# Side-chain changes in a minibinder for an octanoyltransferase

The target was an octanoyltransferase from an unclassified Halothiobacillus, or possibly one domain of it: MSLIDYGADCDYAELLAKMQSFTRSRQPDTEDEFWVLSHRPVFTQGLNGQPQHVLDPGDIPVVRTDRGGQVTYHGPGQLVVYTLVDLKRAGVGVRAWVTALEQVVIDYLTEFAVQAERLQGAPGVYVDGAKIAALGLKVRQGRCYHGLSLNLDVDLAPFARINPCGMANLPVTDLRRCADIKRNQMPDYRQAGSAIVLGLQKILLEQSPMA

The starting design was a 69-residue minibinder: EIDEALLEKFEDRAQYLYNPDDDDLEIFFESYYEVGDRYYFSARTDDGDRFYVVFDVNDLGDADIYVGF

Backbone model:
């Protein structure tokens, strides 16, 4: 299970093509990968994306993608973790994987004294009702890609230009707004990504067939 | 108007792929549409999860699952 740092300012369409190629071509013995990065500003529309939820994109490009869900935003200061995991080989169902993605973020936020929670019927991670992390996956033949985003220190204005999750006026937040820490104590996407990936790797090792 | 036997196979397959570890969790297909040989199902669990699953009639051992919000 490898962590790959793709850097900041990544082009979304380029990473999407790489994820699709990796997932299509991987073999049963191909090692799982976790991609840690941040995107340049982009709105993405998933399988369920409705045009009415893109209110005013302005100069930010809108890209159709093949994850589940509605429109969302990626941009500077948002950690993105793409999880290129063979769930069938790991013996992990999709529901358990979504729960794991949420749990590793919740656990990470406790390091900053931030109490986060799930909401019933609304996957993602929330702090006082405001969404701080989003999930989106595609699983093909047990092979998972896409993953999660976690808002660290984000210009939230672009979120007002869409209805995230198809919900008007959904509050969004980031770690900077929730944590009582100094700016020089804020994690960057590498630090946060490494912690998140370590948590996911531990879960996969615990869920792997022991025989 | 999917054949009932085929629908039952799809439901069993979705259960296996989404949540193989909980025999008591029920999955319900709420709606679907067809494009060519593919069926696009909107699904929920009896405890409130939602996801989408896509079957290809030419490859019944295979399905795509989509989660996201």
């Amino acid at each position: 299970m490898s962590l790959i740092d793709y850097g900041a300012d990544c082009d979304y369409a380029e990473l999407l093509a790489k994820m699709q190629s990796f997932t299509r071509s991987r073999q049963p013995d191909t090692e799982d990968e976790f991609w840690v990065l941040s995107h340049r500003p982009v709105f993405t529309q998933g399988l369920n994306g409705q045009p009415q939820h893109v209110l005013d994109p302005g100069d930010i490009p809108v890209v159709r993608t093949d994850r589940g869900g509605q429109v969302t935003y990626h941009g500077p200061g948002q950690l993105v973790v793409y999880t290129l995991v063979d769930l069938k080989r790991a013996g992990v169902g999709v529901r358990a994987w979504v729960t794991a993605l949420e749990q590793v973020v919740i656990d990470y936020l406790t390091e900053f004294a931030v109490q986060a929670e799930r909401l019933q019927g609304a996957p993602g991670v929330y702090v006082d009702g405001a969404k701080i992390a989003a999930l989106g996956l595609k699983v093909r033949q047990g092979r998972c890609y896409h993953g999660l985003s976690l808002n660290l220190d984000v210009d939230l204005a672009p979120f007002a230009r869409i209805n995230p999750c198809g919900m008007a006026n959904l509050p969004v937040t980031d770690l900077r707004r929730c944590a009582d820490i100094k700016r020089n104590q804020m994690p960057d996407y590498r630090q946060a990504g490494s912690a998140i990936v370590l948590g996911l790797q531990k879960i996969l090792l615990e869920q792997s067939p022991m025989a | 108007e999917i054949d009932e036997a085929l629908l039952e196979k799809f439901e069993d397959r979705a259960q296996y792929l989404y949540n193989p570890d909980d025999d008591d969790l029920e999955i319900f297909f709420e709606s679907y549409y067809e494009v060519g040989d593919r069926y696009y199902f909107s699904a929920r669990t009896d405890d409130g999860d939602r996801f989408y699953v896509v079957f290809d009639v030419n490859d019944l051992g295979d399905a795509d699952i989509y989660v996201g919000f």

The site on the target included a strand running from Leu135 to Arg140, a helix bearing Val94, Arg95 and Val98, and loops carrying Leu47, Asn48, Pro123 and Gln141. In the starting design, the binder's fourth strand paired with that target strand through backbone hydrogen bonds from Ile65 and Val67. The end of the binder's first helix met the target's Val94 and Arg95.

Every structure and every effect on binding described here came from computation, not experiment. Each variant was made from, and compared with, the best design so far, called the parent.

## 1. Tyr18Lys

This change was expected to reduce affinity. Tyr18, in the binder's first helix, had rested against the target's Val94 and Arg95 and made backbone hydrogen bonds to both. Lysine only grazed the target's Gly93, and the backbone bonds shifted to the binder's Tyr16 and Leu17. A positive side chain may have been a poor neighbour for Arg95. The parent was retained.

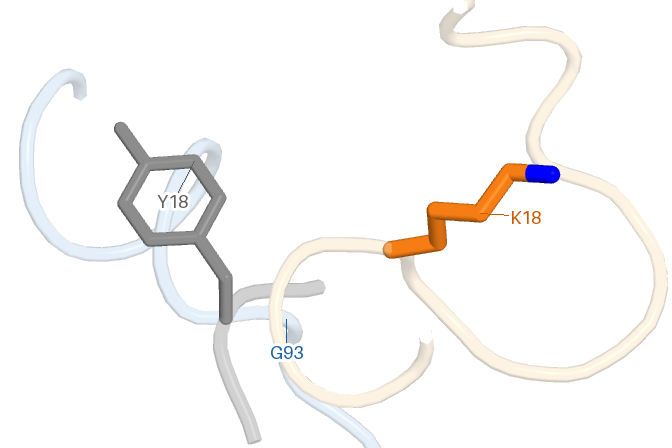
Tyr18Lys near the target's Gly93, with the old binder laid onto the new pose, the old side chain gray, the new one orange and target residues blue. These views use one predicted model apiece and draw its polar contacts as dashes; only those that persist from model to model count as bonds in the text.

## 2. Gly48Asn

Affinity was expected to stay about the same with Gly48Asn. Gly48, in the binder's third strand, only brushed the target's Gln120 and Gly121. Asparagine stayed at the fringe near Gly121, where its amide found no target partner, and it was not adopted.

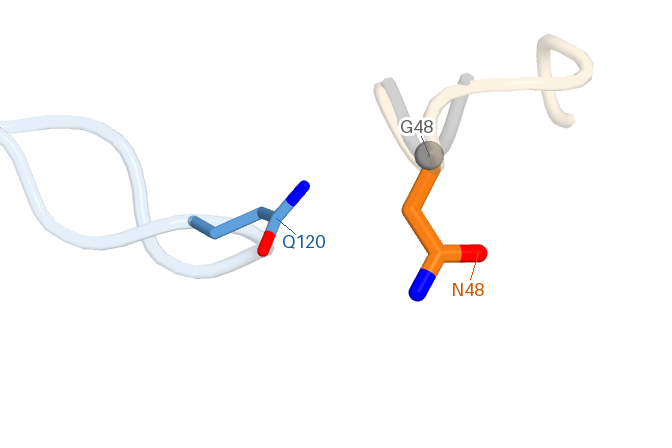
Gly48Asn beside the target's Gln120.

## 3. Gly48Ala

Alanine at the binder's position 48 was likewise expected to leave affinity essentially unchanged. Its methyl group merely skimmed the target's Gly121, suggesting that this position lay too far out to matter much. Glycine stayed.

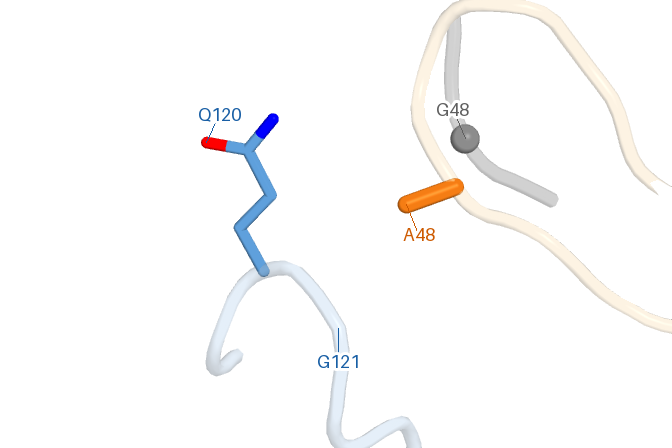
Gly48Ala with the target's Gln120 and Gly121.

## 4. Leu17Tyr

Leu17Tyr was expected to enhance affinity. Leucine, in the binder's first helix, had contributed a backbone hydrogen bond to the target's Val94. Tyrosine kept that bond and also reached the target's Gln141 and Gly142, while the binder's Tyr16 settled against the target's Lys88. The longer, flat side chain probably covered loop surface that leucine had left open. This variant became the parent.

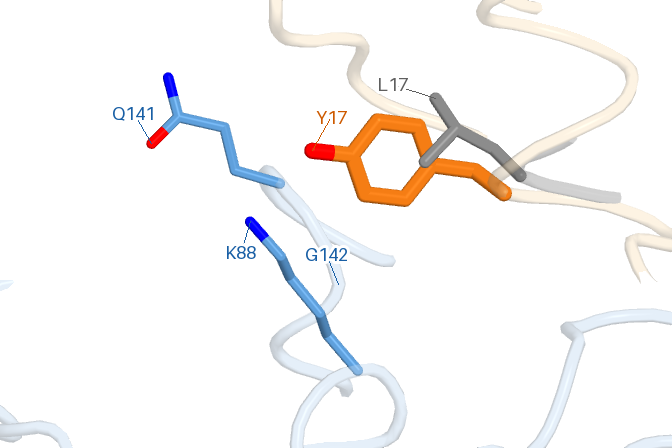
Leu17Tyr with the target's Lys88, Gln141 and Gly142.

## 5. Tyr52Thr

An enhancement of affinity was expected from Tyr52Thr. Tyr52, in the binder's third strand, had touched the target's Leu47 and Asn48 and hydrogen-bonded to Asn48. Threonine kept only the Leu47 contact, so the contacts alone did not explain the gain. A compact, β-branched residue, which generally suits a strand, may have fitted more easily. The change was carried forward alongside Tyr17.

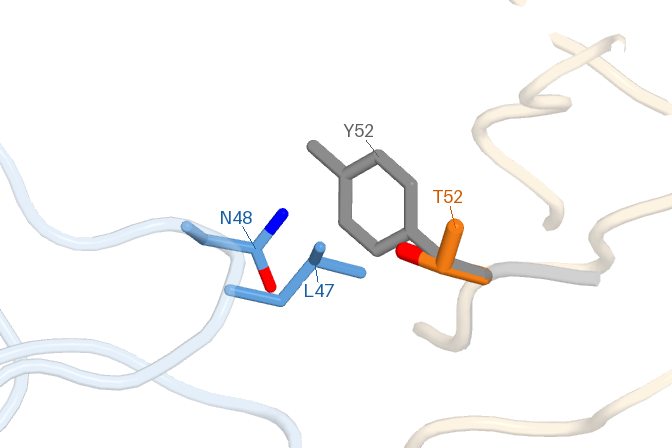
Tyr52Thr facing the target's Leu47 and Asn48.

## 6. Tyr18Ile/Asp62Val

Together, these changes were expected to reduce affinity. The binder's Ile18 preserved the backbone bonds to the target's Val94 and Arg95 but lost the ring's packing, and the binder's Phe51 came into contact with both. Val62, in a binder loop, touched the target's Gln141 as aspartate had. Backbone bonds from the binder's Ala63 and Phe69 also disappeared. This variant could not apportion the loss between its changes, and neither was kept.

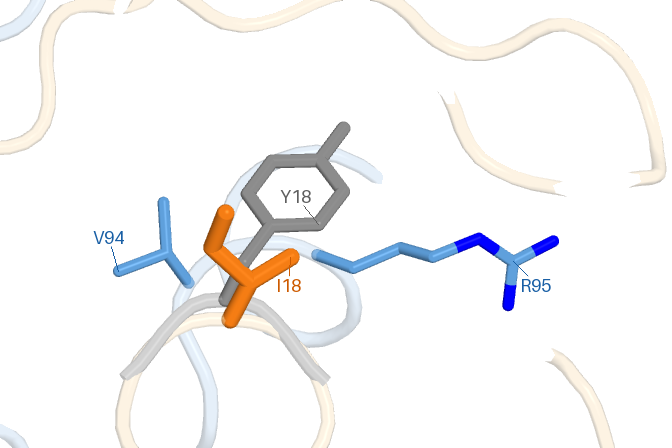
Tyr18Ile beside the target's Val94 and Arg95.

## 7. Ile65Tyr

Ile65Tyr was expected to reduce affinity sharply. Ile65, in the binder's fourth strand, had nestled against the target's Val94. Tyrosine held the backbone bond to the target's Val139 but lost that hydrophobic contact, and the binder's Tyr16 and Tyr17 came away from the target's Lys88, Gln141 and Gly142. The ring was probably too bulky for this space. The parent stood.

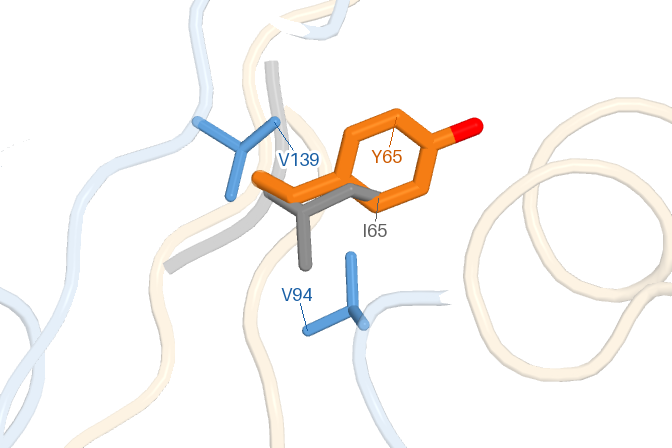
Ile65Tyr with the target's Val94 and Val139.

## 8. Tyr18Ile/Pro20Ile

A large reduction in affinity was expected for this pair. The binder's Ile18 again kept its backbone bonds without the ring's packing. In the following loop, Pro20 had touched the target's Gly93, whereas isoleucine also reached Lys88, Gly91 and Val92. Despite that wider contact, the binder's Ala63 and Phe69 lost their backbone bonds to the target. Proline's rigidity may have helped hold the loop in place. Both changes were dropped.

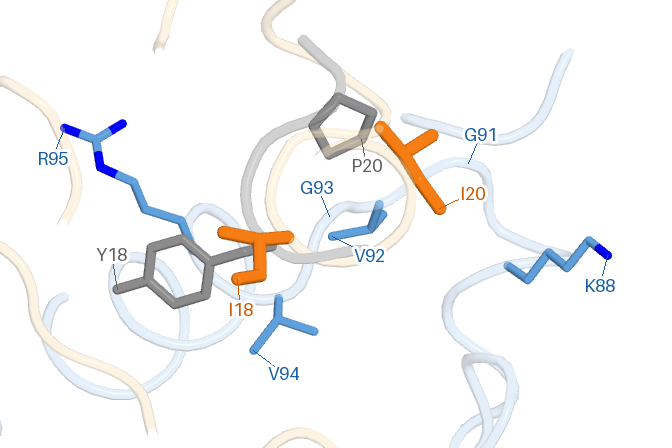
Tyr18Ile/Pro20Ile along the target's Lys88 and Gly91 through Arg95.

## 9. Tyr18Gln

Glutamine at the binder's position 18 was expected to reduce affinity. Like lysine, it gave up the target's Val94 and Arg95 and only skimmed Gly93. The binder's Tyr17 shifted toward Val94 and Arg95, abandoning the target's Gln141 and Gly142. Because glutamine is neutral, the shared problem seemed to be the missing tyrosine more than charge. Tyr18 was retained.

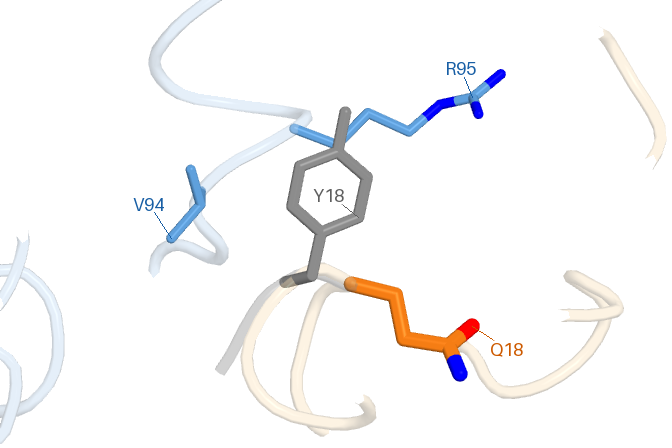
Tyr18Gln near the target's Val94 and Arg95.

## 10. Asp64Phe

This substitution was expected to reduce affinity substantially. Asp64, in the binder's fourth strand, had lain against the target's Arg140 and hydrogen-bonded to the backbone of Gln141. Phenylalanine still touched Arg140 but could not make the hydrogen bond. Losing a polar, negative group beside an arginine probably accounted for the cost, and the change was discarded.

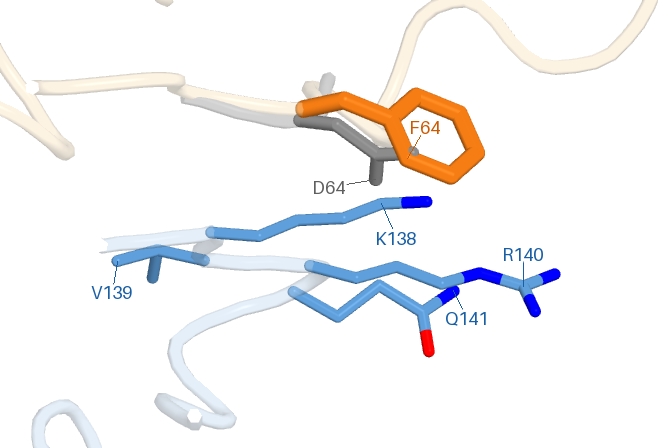
Asp64Phe against the target's Lys138, Val139, Arg140 and Gln141.

## 11. Tyr18Val/Ala63Glu

With these two changes, affinity was expected to fall steeply. The binder's Val18 made no lasting contact with the target. Glu63, in the loop before the binder's fourth strand, lost alanine's backbone bond to the target's Gln141 and only brushed Val139, Arg140 and Gln141. The binder's Phe69 also let go of the target's Leu135. Either change could have been responsible, and the parent remained.

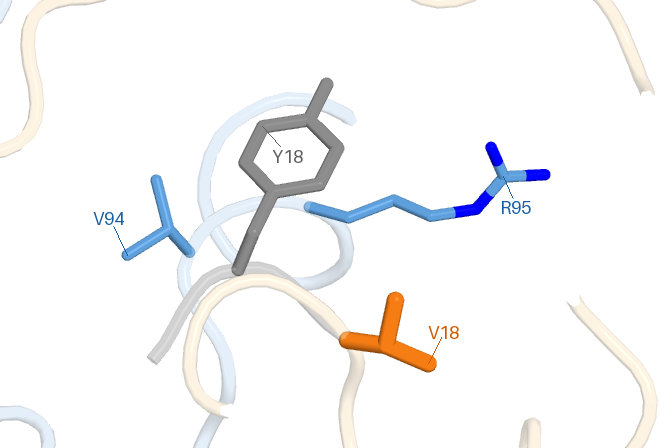
Tyr18Val near the target's Val94 and Arg95.

## 12. Asp64Tyr

Asp64Tyr was expected to reduce affinity. The binder's new tyrosine leaned on the target's Arg140 and hydrogen-bonded to it, and the binder's Asp62 formed a salt bridge with the same arginine. Aspartate's bond to the target's Gln141 backbone was lost, however. The new polar contacts may explain why the penalty was milder than with phenylalanine. Asp64 stayed.

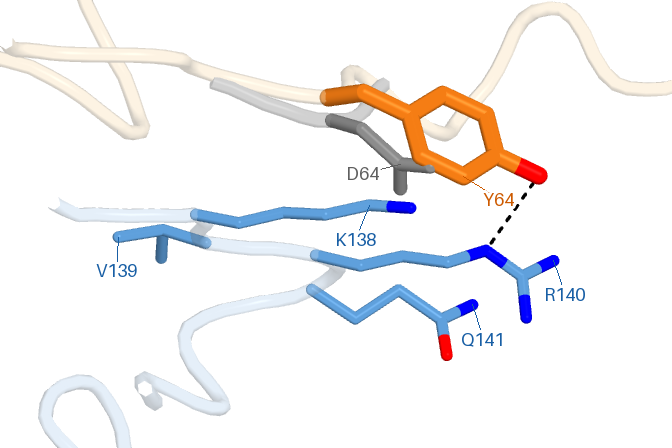
Asp64Tyr against the target's Lys138, Val139, Arg140 and Gln141.

## 13. Tyr18Ile

On its own, Tyr18Ile was expected to reduce affinity. The binder's backbone bonds to the target's Val94 and Arg95 survived, but the ring's packing did not, and the binder's Phe51 apparently made an inadequate substitute. This change was therefore enough to explain the outcome of variant 6, while the larger loss in variant 8 suggested an added cost from Pro20Ile. The parent was kept.

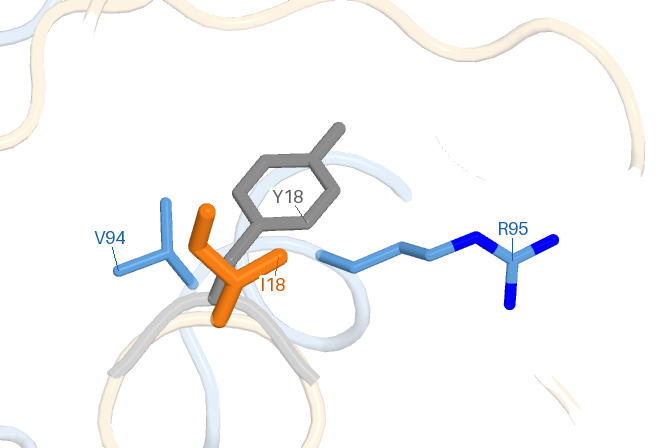
Tyr18Ile with the target's Val94 and Arg95.

## 14. Asp49Tyr

Little change in affinity was expected from Asp49Tyr. Asp49, in the binder's third strand, had formed a salt bridge with the target's Arg95. Tyrosine traded it for contact with the target's Arg95, Val98, Glu102 and Pro123, including a hydrogen bond to Glu102. The broader footprint brought no predicted advantage and was not carried forward.

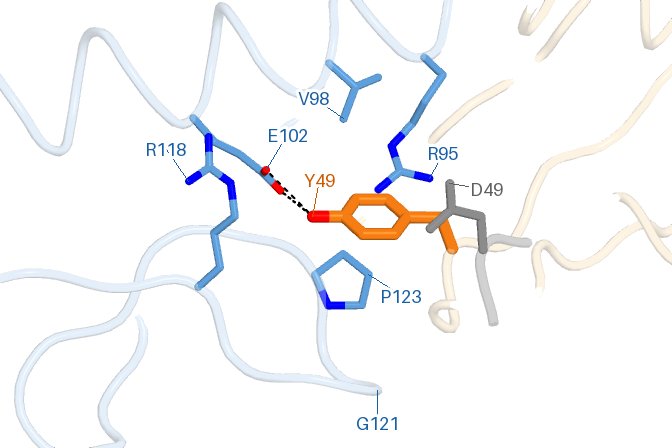
Asp49Tyr among the target's Arg95, Val98, Glu102 and Pro123.

## 15. Tyr18Leu/Ala63Gly

This combination was expected to reduce affinity greatly. The binder's Leu18 kept the backbone bonds and the packing against the target's Val94, but no longer lay along Arg95. The binder's Gly63 lost the backbone bond to the target's Gln141, perhaps because glycine loosened the loop. Neither change was tested alone, so their shares were unknown, and neither was adopted.

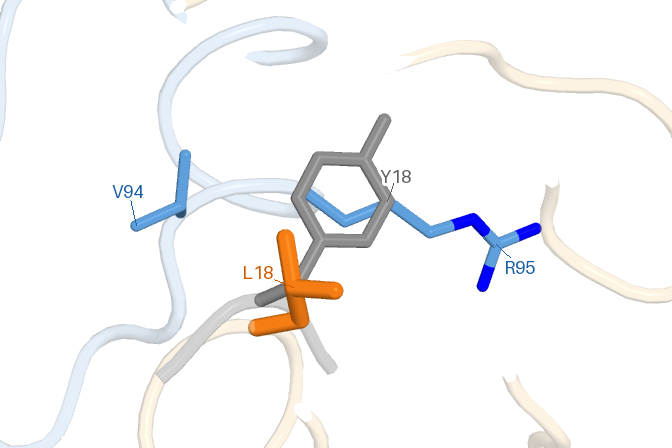
Tyr18Leu beside the target's Val94 and Arg95.

## 16. Asp49Ser

Serine at the binder's position 49 was expected to have no appreciable effect on affinity. It gave up the salt bridge to the target's Arg95 and only grazed Gly121 and Pro123. Taken with the tyrosine result, this suggested that the bridge was dispensable, possibly because the binder's Asp47 also paired with Arg95. The parent was unchanged.

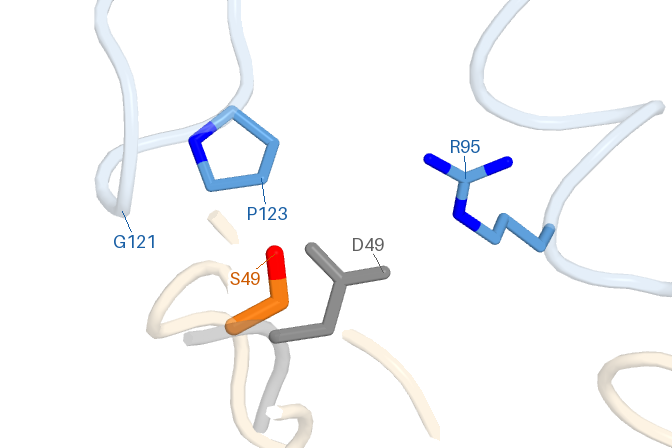
Asp49Ser with the target's Arg95, Gly121 and Pro123.

## 17. Tyr18Phe

Tyr18Phe was expected to reduce affinity. The binder's phenylalanine reproduced tyrosine's packing and backbone bonds with the target's Val94 and Arg95, although the binder's Phe69 lost its backbone bond to the target's Leu135. The local contacts did not explain the result, which implied that the hydroxyl mattered as well as the ring. Tyrosine stayed.

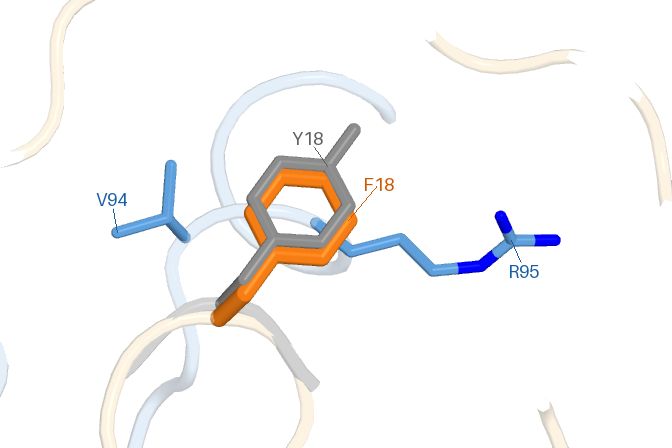
Tyr18Phe against the target's Val94 and Arg95.

## 18. Tyr66Phe/Phe69Asn

This pair was expected to enhance affinity. Phe66, in the binder's fourth strand, kept tyrosine's contacts with the target's Leu47, Asp66, Gly68 and Lys138, but lost the hydrogen bond to Lys138.

At the binder's C-terminus, Phe69 had lain among the target's Arg67, Thr72, Ala134, Leu135, Gly136 and Cys165, with a backbone bond to Leu135. Asparagine instead made a backbone bond to the target's Gln70, hydrogen-bonded to Lys131, and touched Ala122, Pro123 and Cys165. The binder's Val67 also gained contact with Pro123. A smaller polar residue may have suited this partly polar recess, but neither change could be credited separately. Both were carried forward.

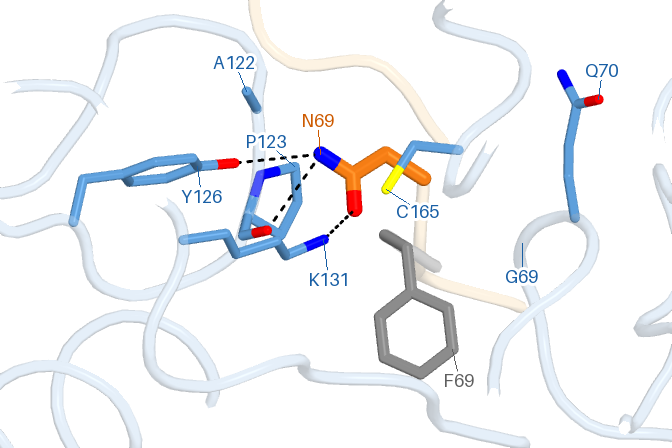
Phe69Asn among the target's Gln70, Ala122, Pro123, Lys131 and Cys165.

## The final design

The best design overall was variant 18, which carried Leu17Tyr/Tyr52Thr/Tyr66Phe/Phe69Asn: EIDEALLEKFEDRAQYYYNPDDDDLEIFFESYYEVGDRYYFSARTDDGDRFTVVFDVNDLGDADIFVGN

Its interface was modelled with confidence, and its affinity was expected to be far higher than that of the starting design.

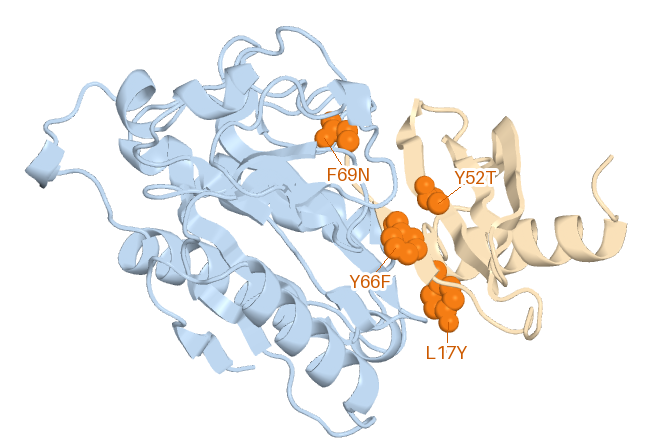
The whole final complex, with the target pale blue, the binder pale orange and the side chains that differ from the start as orange spheres.

## What this target wanted from a binder

The predictions favored a binder strand paired with the target's Leu137 and Val139. Along that strand, they favored aspartate at 64 beside the target's Arg140 and a branched aliphatic residue, isoleucine, at 65 against the target's Val94. Aromatic replacements at either position were costly. The binder's Val67, which was never varied, supplied further hydrophobic contact.

In the binder's first helix, the predictions favored tyrosine at both 17 and 18, one reaching the target's Gln141 and Gly142 and the other covering Val94 and Arg95. No replacement for Tyr18 matched it, even phenylalanine. Elsewhere in the binder, they favored compact threonine at 52 and, as a pair, phenylalanine at 66 with asparagine at 69.

The binder's positions 48 and 49 tolerated the changes tried, without predicted gain. Its Pro20 and Ala63 seemed best left alone, although both were changed only together with Tyr18. Throughout, extra contacts were an unreliable guide, and the predictions generally went against changes that disturbed the backbone hydrogen bonds around the target's Val94, Arg95 and Gln141.